The target is acyl carrier protein from Streptomyces.

Target sequence: MPDTYDTVRSVLTGVFRVPEDEIRPRRTLEELDLDSLALTELVLVLHERFGVRIGNEDLSRGTTLAQVSDHLDVLLADGTGTVAPS

Starting minibinder: SGYLRRRRERLARIAARLHRRFESGEPDFARAVLSWIYDGAGIEIDLPADASFEEFERAVPELVRALQ

Here is the predicted structure of the unmutated complex.
């Protein structure tokens, strides 16, 4: 299974056209020039790729790429990231 | 301009992904994402958790307007 960080990097380069040399673990989504609309698209793409549901409170423009990867790892370990109550 | 074109293209991709979730039986997630978008734009949209595709279509014009 590919590393979640590497998959996030692939999404950012492929879908969001972020240059590869700008992608580093401590870069924030804002530093990659991703506005709130781009973050909405990112949430939907990550849901498509990983099957996880990232909530509005879980991702912000100040979130680093390492934090995105860490959050995905937690959600994948839980088996689901649904917003619906269980 | 290039900015407006890119923004419209992103909006279209978001709409398509939301629509796909309504079709796949995940309307609760699509509704949560819509709610978060409209909260940011200051517009409230009321879409039931079991919303049909037709109910989503009725909401789409407001989404497009709010995101422009």
């Amino acid at each position: 299974m590919p590393d979640t960080y590497d998959t996030v990097r692939s999404v950012l380069t492929g879908v969001f056209r972020v240059p590869e040399d700008e992608i580093r673990p401590r870069r924030t989504l804002e530093e990659l020039d991703l506005d709130s609309l781009a973050l909405t698209e990112l949430v939907l793409v990550l849901h498509e790729r990983f099957g996880v549901r990232i909530g509005n409170e879980d991702l912000s423009r100040g979130t680093t790429l390492a934090q995105v990867s860490d959050h995905l790892d937690v959600l994948l370990a839980d088996g689901t990231g649904t917003v619906a109550p269980s | 301009s290039g900015y407006l074109r890119r923004r419209r293209e992103r909006l279209a991709r978001i709409a398509a992904r939301l629509h796909r979730r309504f079709e796949s039986g995940e309307p609760d997630f699509a509704r949560a994402v819509l709610s978060w978008i409209y909260d940011g734009a200051g517009i409230e949209i009321d879409l039931p958790a079991d919303a049909s595709f037709e109910e989503f279509e009725r909401a789409v014009p407001e989404l497009v307007r709010a995101l422009q």

All structures and outcomes described here are computed by a model, and none is measured in an experiment.

## Variant 1

In R6->F + L18->Y + L67->K, binder L18 starts against target L44 and binder L67 against target L37, while R6 has no regular partner. The variant ranks far lower than the starting design, which remains the incumbent. The model cannot place it reliably. Tyrosine may crowd target L44, or lysine may suit the hydrophobic L37 poorly, but the effects cannot be separated.

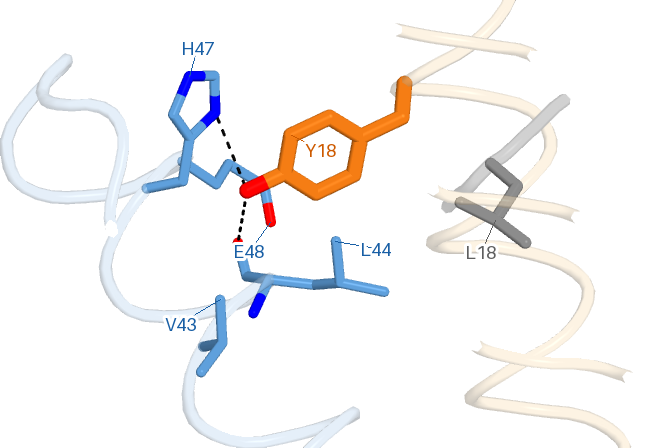
L18->Y near target V43, L44, H47 and E48, with the old side chain gray, the new one orange and target residues blue. These views use one predicted model apiece and draw its polar contacts as dashes; the discussion ignores those that don't recur across predictions.

## Variant 2

R6->H + R10->E + E26->Q changes the free R6 and two interface charges. Binder R10 lies across target L37 and A38 and pairs with E41, while binder E26 pairs with target R53. Binding is predicted to weaken, and the incumbent stays. No dependable pose emerges, though repulsion between the new glutamate and target E41 is plausible.

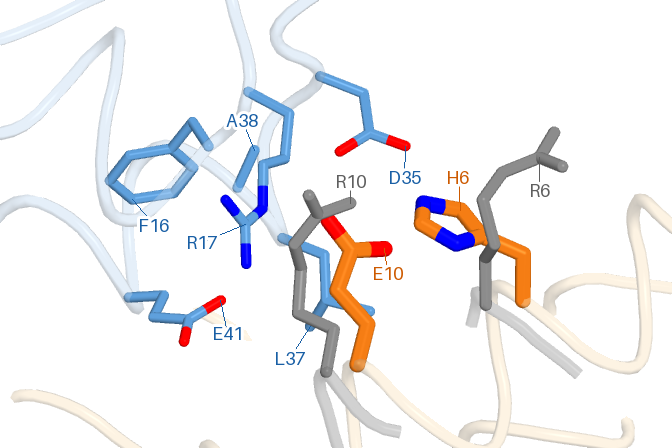
R10->E + R6->H, with target D35, L37, A38 and E41.

## Variant 3

R10->H + D28->Q + F29->Y replaces the same arginine, along with D28, salt-bridged to target R53, and F29, which rests on target H47 and R53. By the model, this variant is far less likely to bind, and it is dropped. Its placement is uncertain, so lost charge pairing is only a possible explanation.

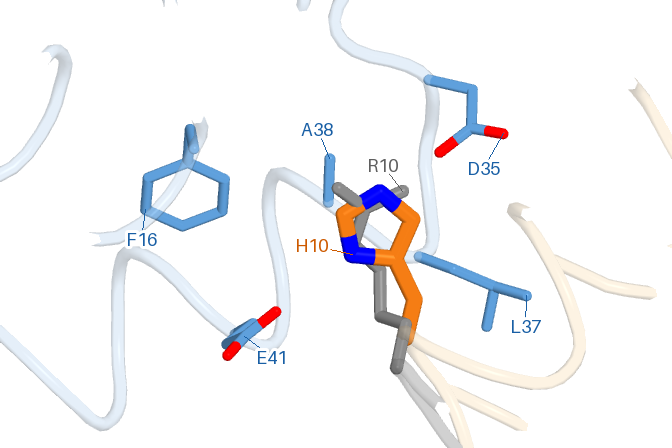
R10->H, with target F16, D35, L37, A38 and E41.

## Variant 4

The residues replaced in L18->Y + D28->Q + I37->S touch target L44, R53 and T40, respectively. The combination is expected to hurt badly, leaving the starting design in place. There is no trustworthy pose to inspect. A bulkier ring, a lost charge and a smaller polar side chain could each contribute.

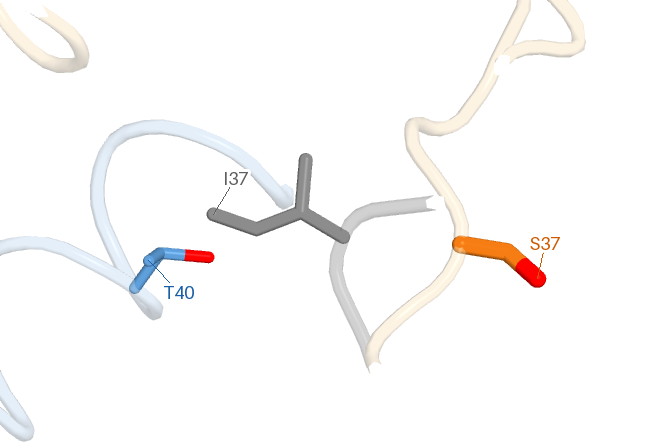
I37->S beside target T40, with the variant laid onto the earlier design's pose.

## Variant 5

R21->I changes a first-helix arginine that leans on target L44 and H47, hydrogen-bonding to the L44 backbone and to H47. The variant is predicted to bind much more tightly and becomes the incumbent. Isoleucine keeps only the packing against H47, and binder R20 loses its salt bridge to target E48. The contacts alone do not explain the gain. Perhaps a compact hydrophobic side chain is less costly to bury and immobilize here than a long, charged one.

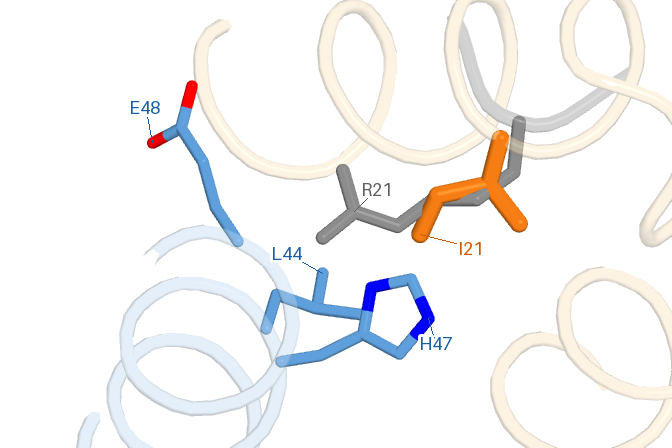
R21->I, with target L44, H47 and E48.

## Variant 6

In L11->A + R13->D + D28->N, the leucine initially touches target L37, while R13 and D28 form salt bridges with target E41 and R53. This set ranks far lower and is discarded. A11 and N28 have no lasting contacts, and D13 puts negative charge beside target E41. Binder I14 and R17 lose their packing with target L44 and V45, though binder L4 reaches target D33. Poorer electrostatics and looser packing probably both matter.

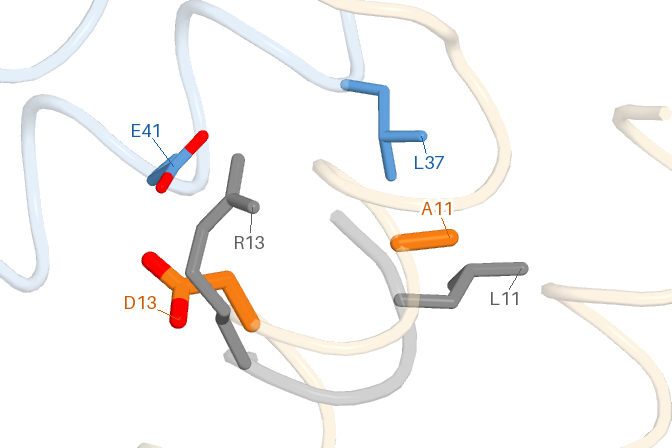
R13->D + L11->A, with target L37 and E41.

## Variant 7

F22->L + D39->E alters two binder residues that make no consistent contact with the target. Predicted binding is essentially unchanged, so the incumbent is kept. L22 stays out of the interface and E39 only grazes target N56, presumably too lightly to matter.

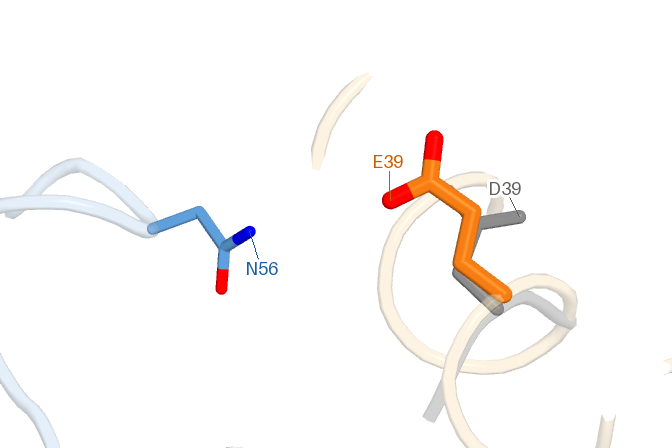
D39->E beside target N56.

## Variant 8

E26->Y + F29->M concerns the patch around target H47 and R53. Binder E26 hydrogen-bonds to the histidine and pairs with the arginine, and F29 lies against both. The mutations are predicted to weaken binding greatly and are not kept. Methionine retains the phenylalanine's partners, but tyrosine merely brushes H47. Binder D28 also loses R53, and binder W36 leaves target G55. Depriving R53 of its acidic partners is a likely cause.

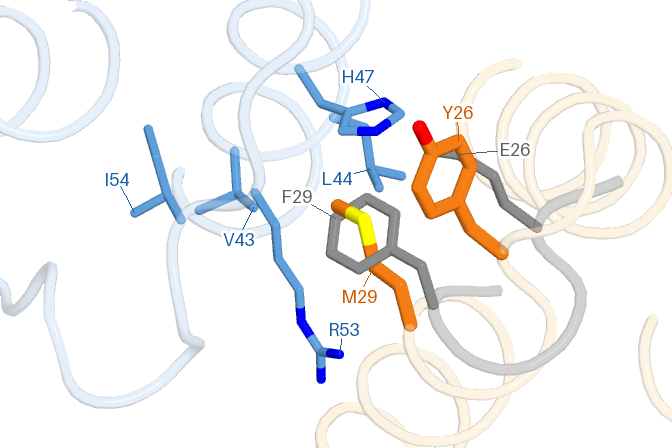
F29->M + E26->Y, with target V43, L44, H47, R53 and I54.

## Variant 9

None of the residues replaced in H19->L + E23->R + V64->M regularly touches the target. The variant ranks higher, and all three mutations are carried forward. The new side chains also stay clear of the interface, so contacts offer no explanation. An effect on the binder's own stability or overall charge is possible.

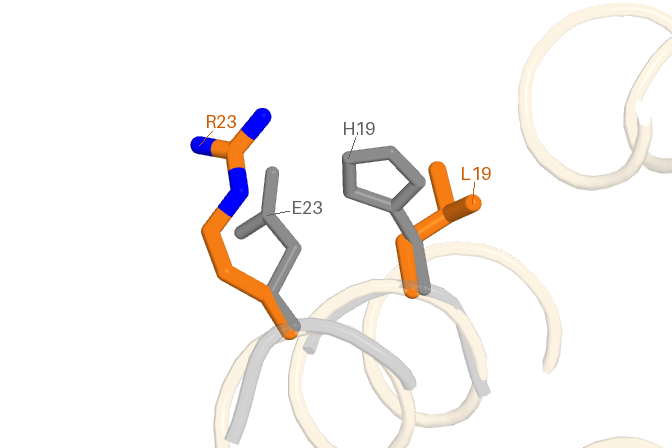
H19->L + E23->R, with no target residue close enough to draw.

## Variant 10

D28->I + F29->L replaces an aspartate paired with target R53 and the ring lying on target H47 and R53. Much weaker binding is predicted, and the incumbent stands. Leucine still reaches both residues, whereas isoleucine finds no partner. The missing salt bridge is the natural suspect, although loss of the aromatic ring may contribute.

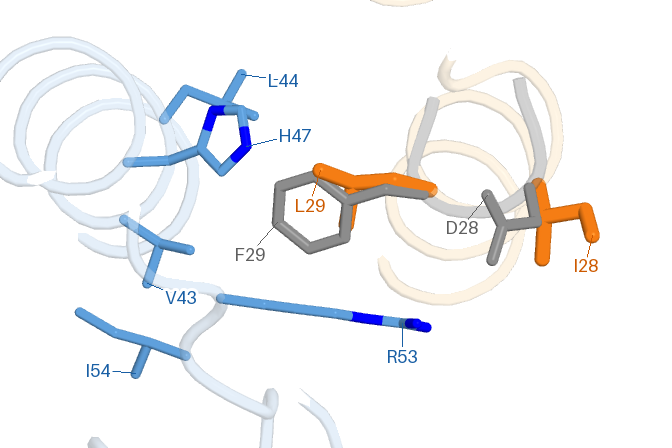
F29->L + D28->I, with target V43, L44, H47, R53 and I54.

## Variant 11

In E26->L + W36->L, the loop glutamate starts out engaging target H47 and R53, and the tryptophan covers target G55 and N56. The pair is expected to hurt and is set aside. L26 touches R53 without offering a countercharge, binder D28 loses its bridge to R53, and L36 keeps only N56. As in variant 8, replacing E26 coincides with D28 letting go, suggesting that the acids hold the arginine cooperatively.

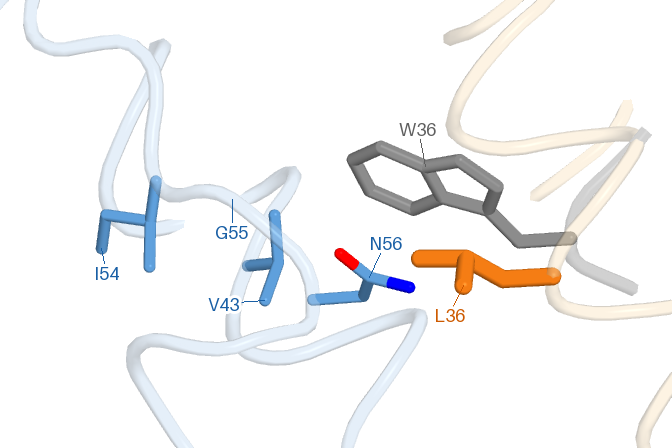
W36->L, with target V43, I54, G55 and N56.

## Variant 12

S35->M + P61->N changes positions in the binder's second and third helices, neither with a persistent target contact. Together they are predicted to strengthen binding, making this the incumbent. Neither new residue engages the target, but binder W36 gains target V43 while binder R7 leaves target L37. Methionine favors helices more than serine does, and removing proline restores a backbone NH, so the benefit may come through the fold.

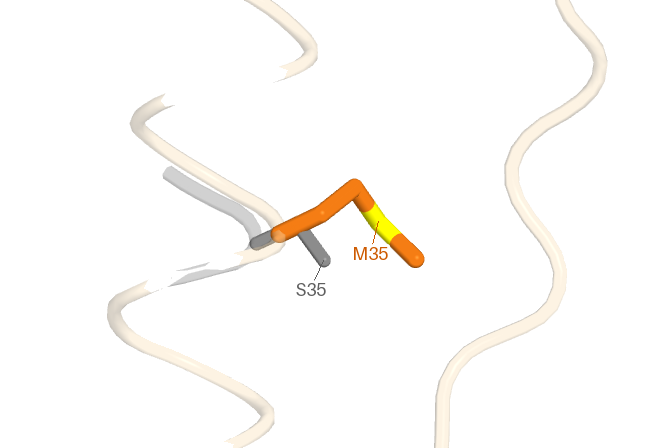
S35->M, with no target residue near enough to show.

## Variant 13

R17->L + M64->G replaces a binder arginine that spans target L44 and V45 and pairs with E48, plus a methionine outside the interface. The ranking is about the same, and neither mutation is adopted. Leucine keeps only L44, and binder W36 loses target V43. Meanwhile, binder R20 takes over the E48 salt bridge and binder R13 settles against target E41, which may compensate.

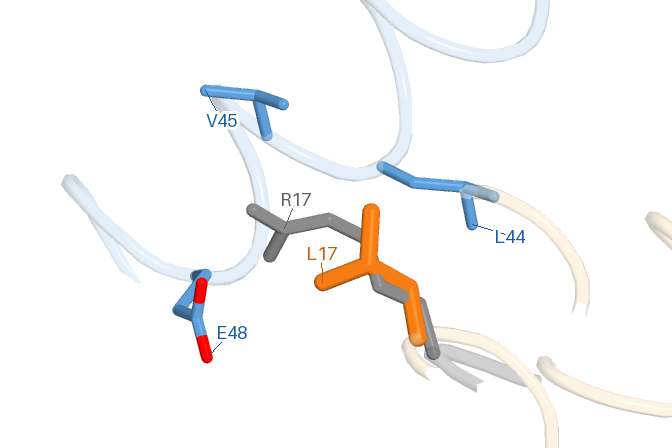
R17->L, with target L44, V45 and E48.

## Variant 14

F29->Y adds a hydroxyl to the ring resting on target H47 and R53. The model finds this variant about as likely to bind as the incumbent, so phenylalanine stays. Tyrosine preserves the packing and hydrogen-bonds to the backbone of target I54. Binder W36 trades target V43 for I54, and binder R7 regains target L37. The new bond may simply repay the cost of desolvating the hydroxyl. This also makes tyrosine a less likely culprit in variant 3, although the background differs.

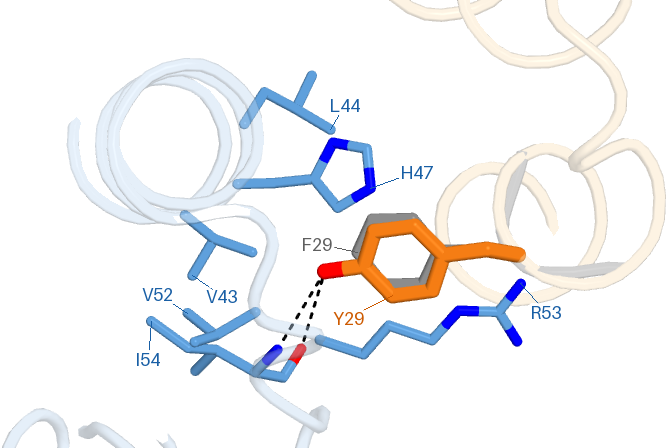
F29->Y, with target V43, H47, R53 and I54.

## Variant 15

For R17->E + I21->T + D28->E, the existing target partners are L44, V45 and E48 for the arginine, H47 for the isoleucine and R53 for the aspartate. The variant is predicted to bind more weakly and is dropped. E28 preserves the salt bridge, but E17, still on L44, brings like charge near E48. T21 scarcely reaches H47, and binder I14 loses target L44. Repulsion and thinner packing seem likelier causes than the longer acid at position 28.

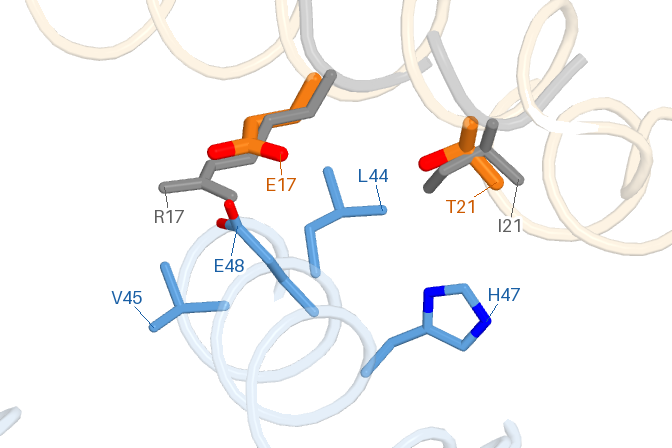
R17->E + I21->T, with target L44, V45, H47 and E48.

## Variant 16

R6->E + R10->Q changes the unengaged R6 along with R10, which lies over target L37 and A38 and forms a salt bridge with E41. The predicted effect is roughly neutral, and the incumbent is retained. E6 has no stable partner, Q10 keeps only L37, and binder I14 loses target L44. The R10 salt bridge therefore appears dispensable in this background, and its loss alone may not explain variants 2 and 3.

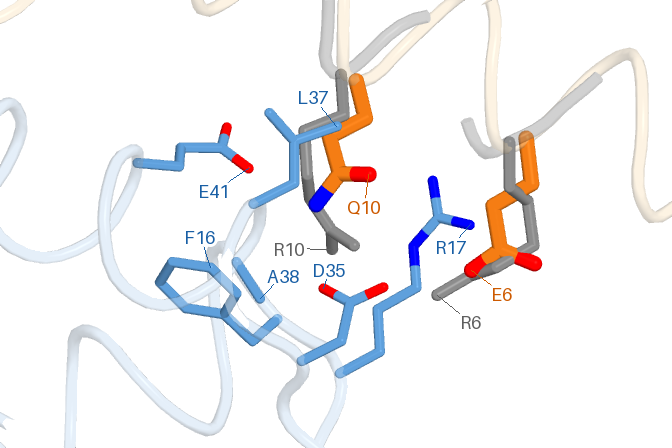
R10->Q + R6->E, with target D35, L37, A38 and E41.

## The final design and what the target wants

The best design is variant 12, which ranks far higher than the start and carries H19->L + R21->I + E23->R + S35->M + P61->N + V64->M.

Final sequence: SGYLRRRRERLARIAARLLRIFRSGEPDFARAVLMWIYDGAGIEIDLPADASFEEFERAVNELMRALQ

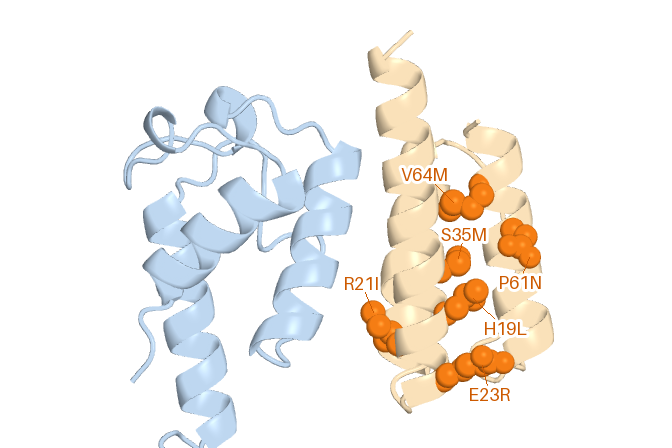
The final complex, with the target pale blue, the binder pale orange and side chains that differ from the start as orange spheres.

The predictions favor a hydrophobic face against the target's helix. Binder L11, I14, L18, V33 and I37 cover target L37, T40 and L44, while W36 spans target V43, G55 and N56. Beside target H47, position 21 does much better with isoleucine than arginine, the only gain traced to a single mutation. Position 29 accepts phenylalanine or tyrosine.

Around this face, the model favors complementary charges. Acids at binder positions 26 and 28 hold target R53, and every variant removing either ranks lower, though always alongside other mutations. Binder arginines 10, 13 and 17 meet target E41 and E48, with glutamine tolerated at 10 and leucine at 17. Changes away from the interface are also expected to help in some combinations, possibly through the fold.

The predictions argue against acids at positions 10, 13 or 17 and against leaving target R53 short of acidic partners. More tentatively, since these changes come only in combinations, they disfavor tyrosine at 18 and smaller side chains at 11, 21, 36 and 37.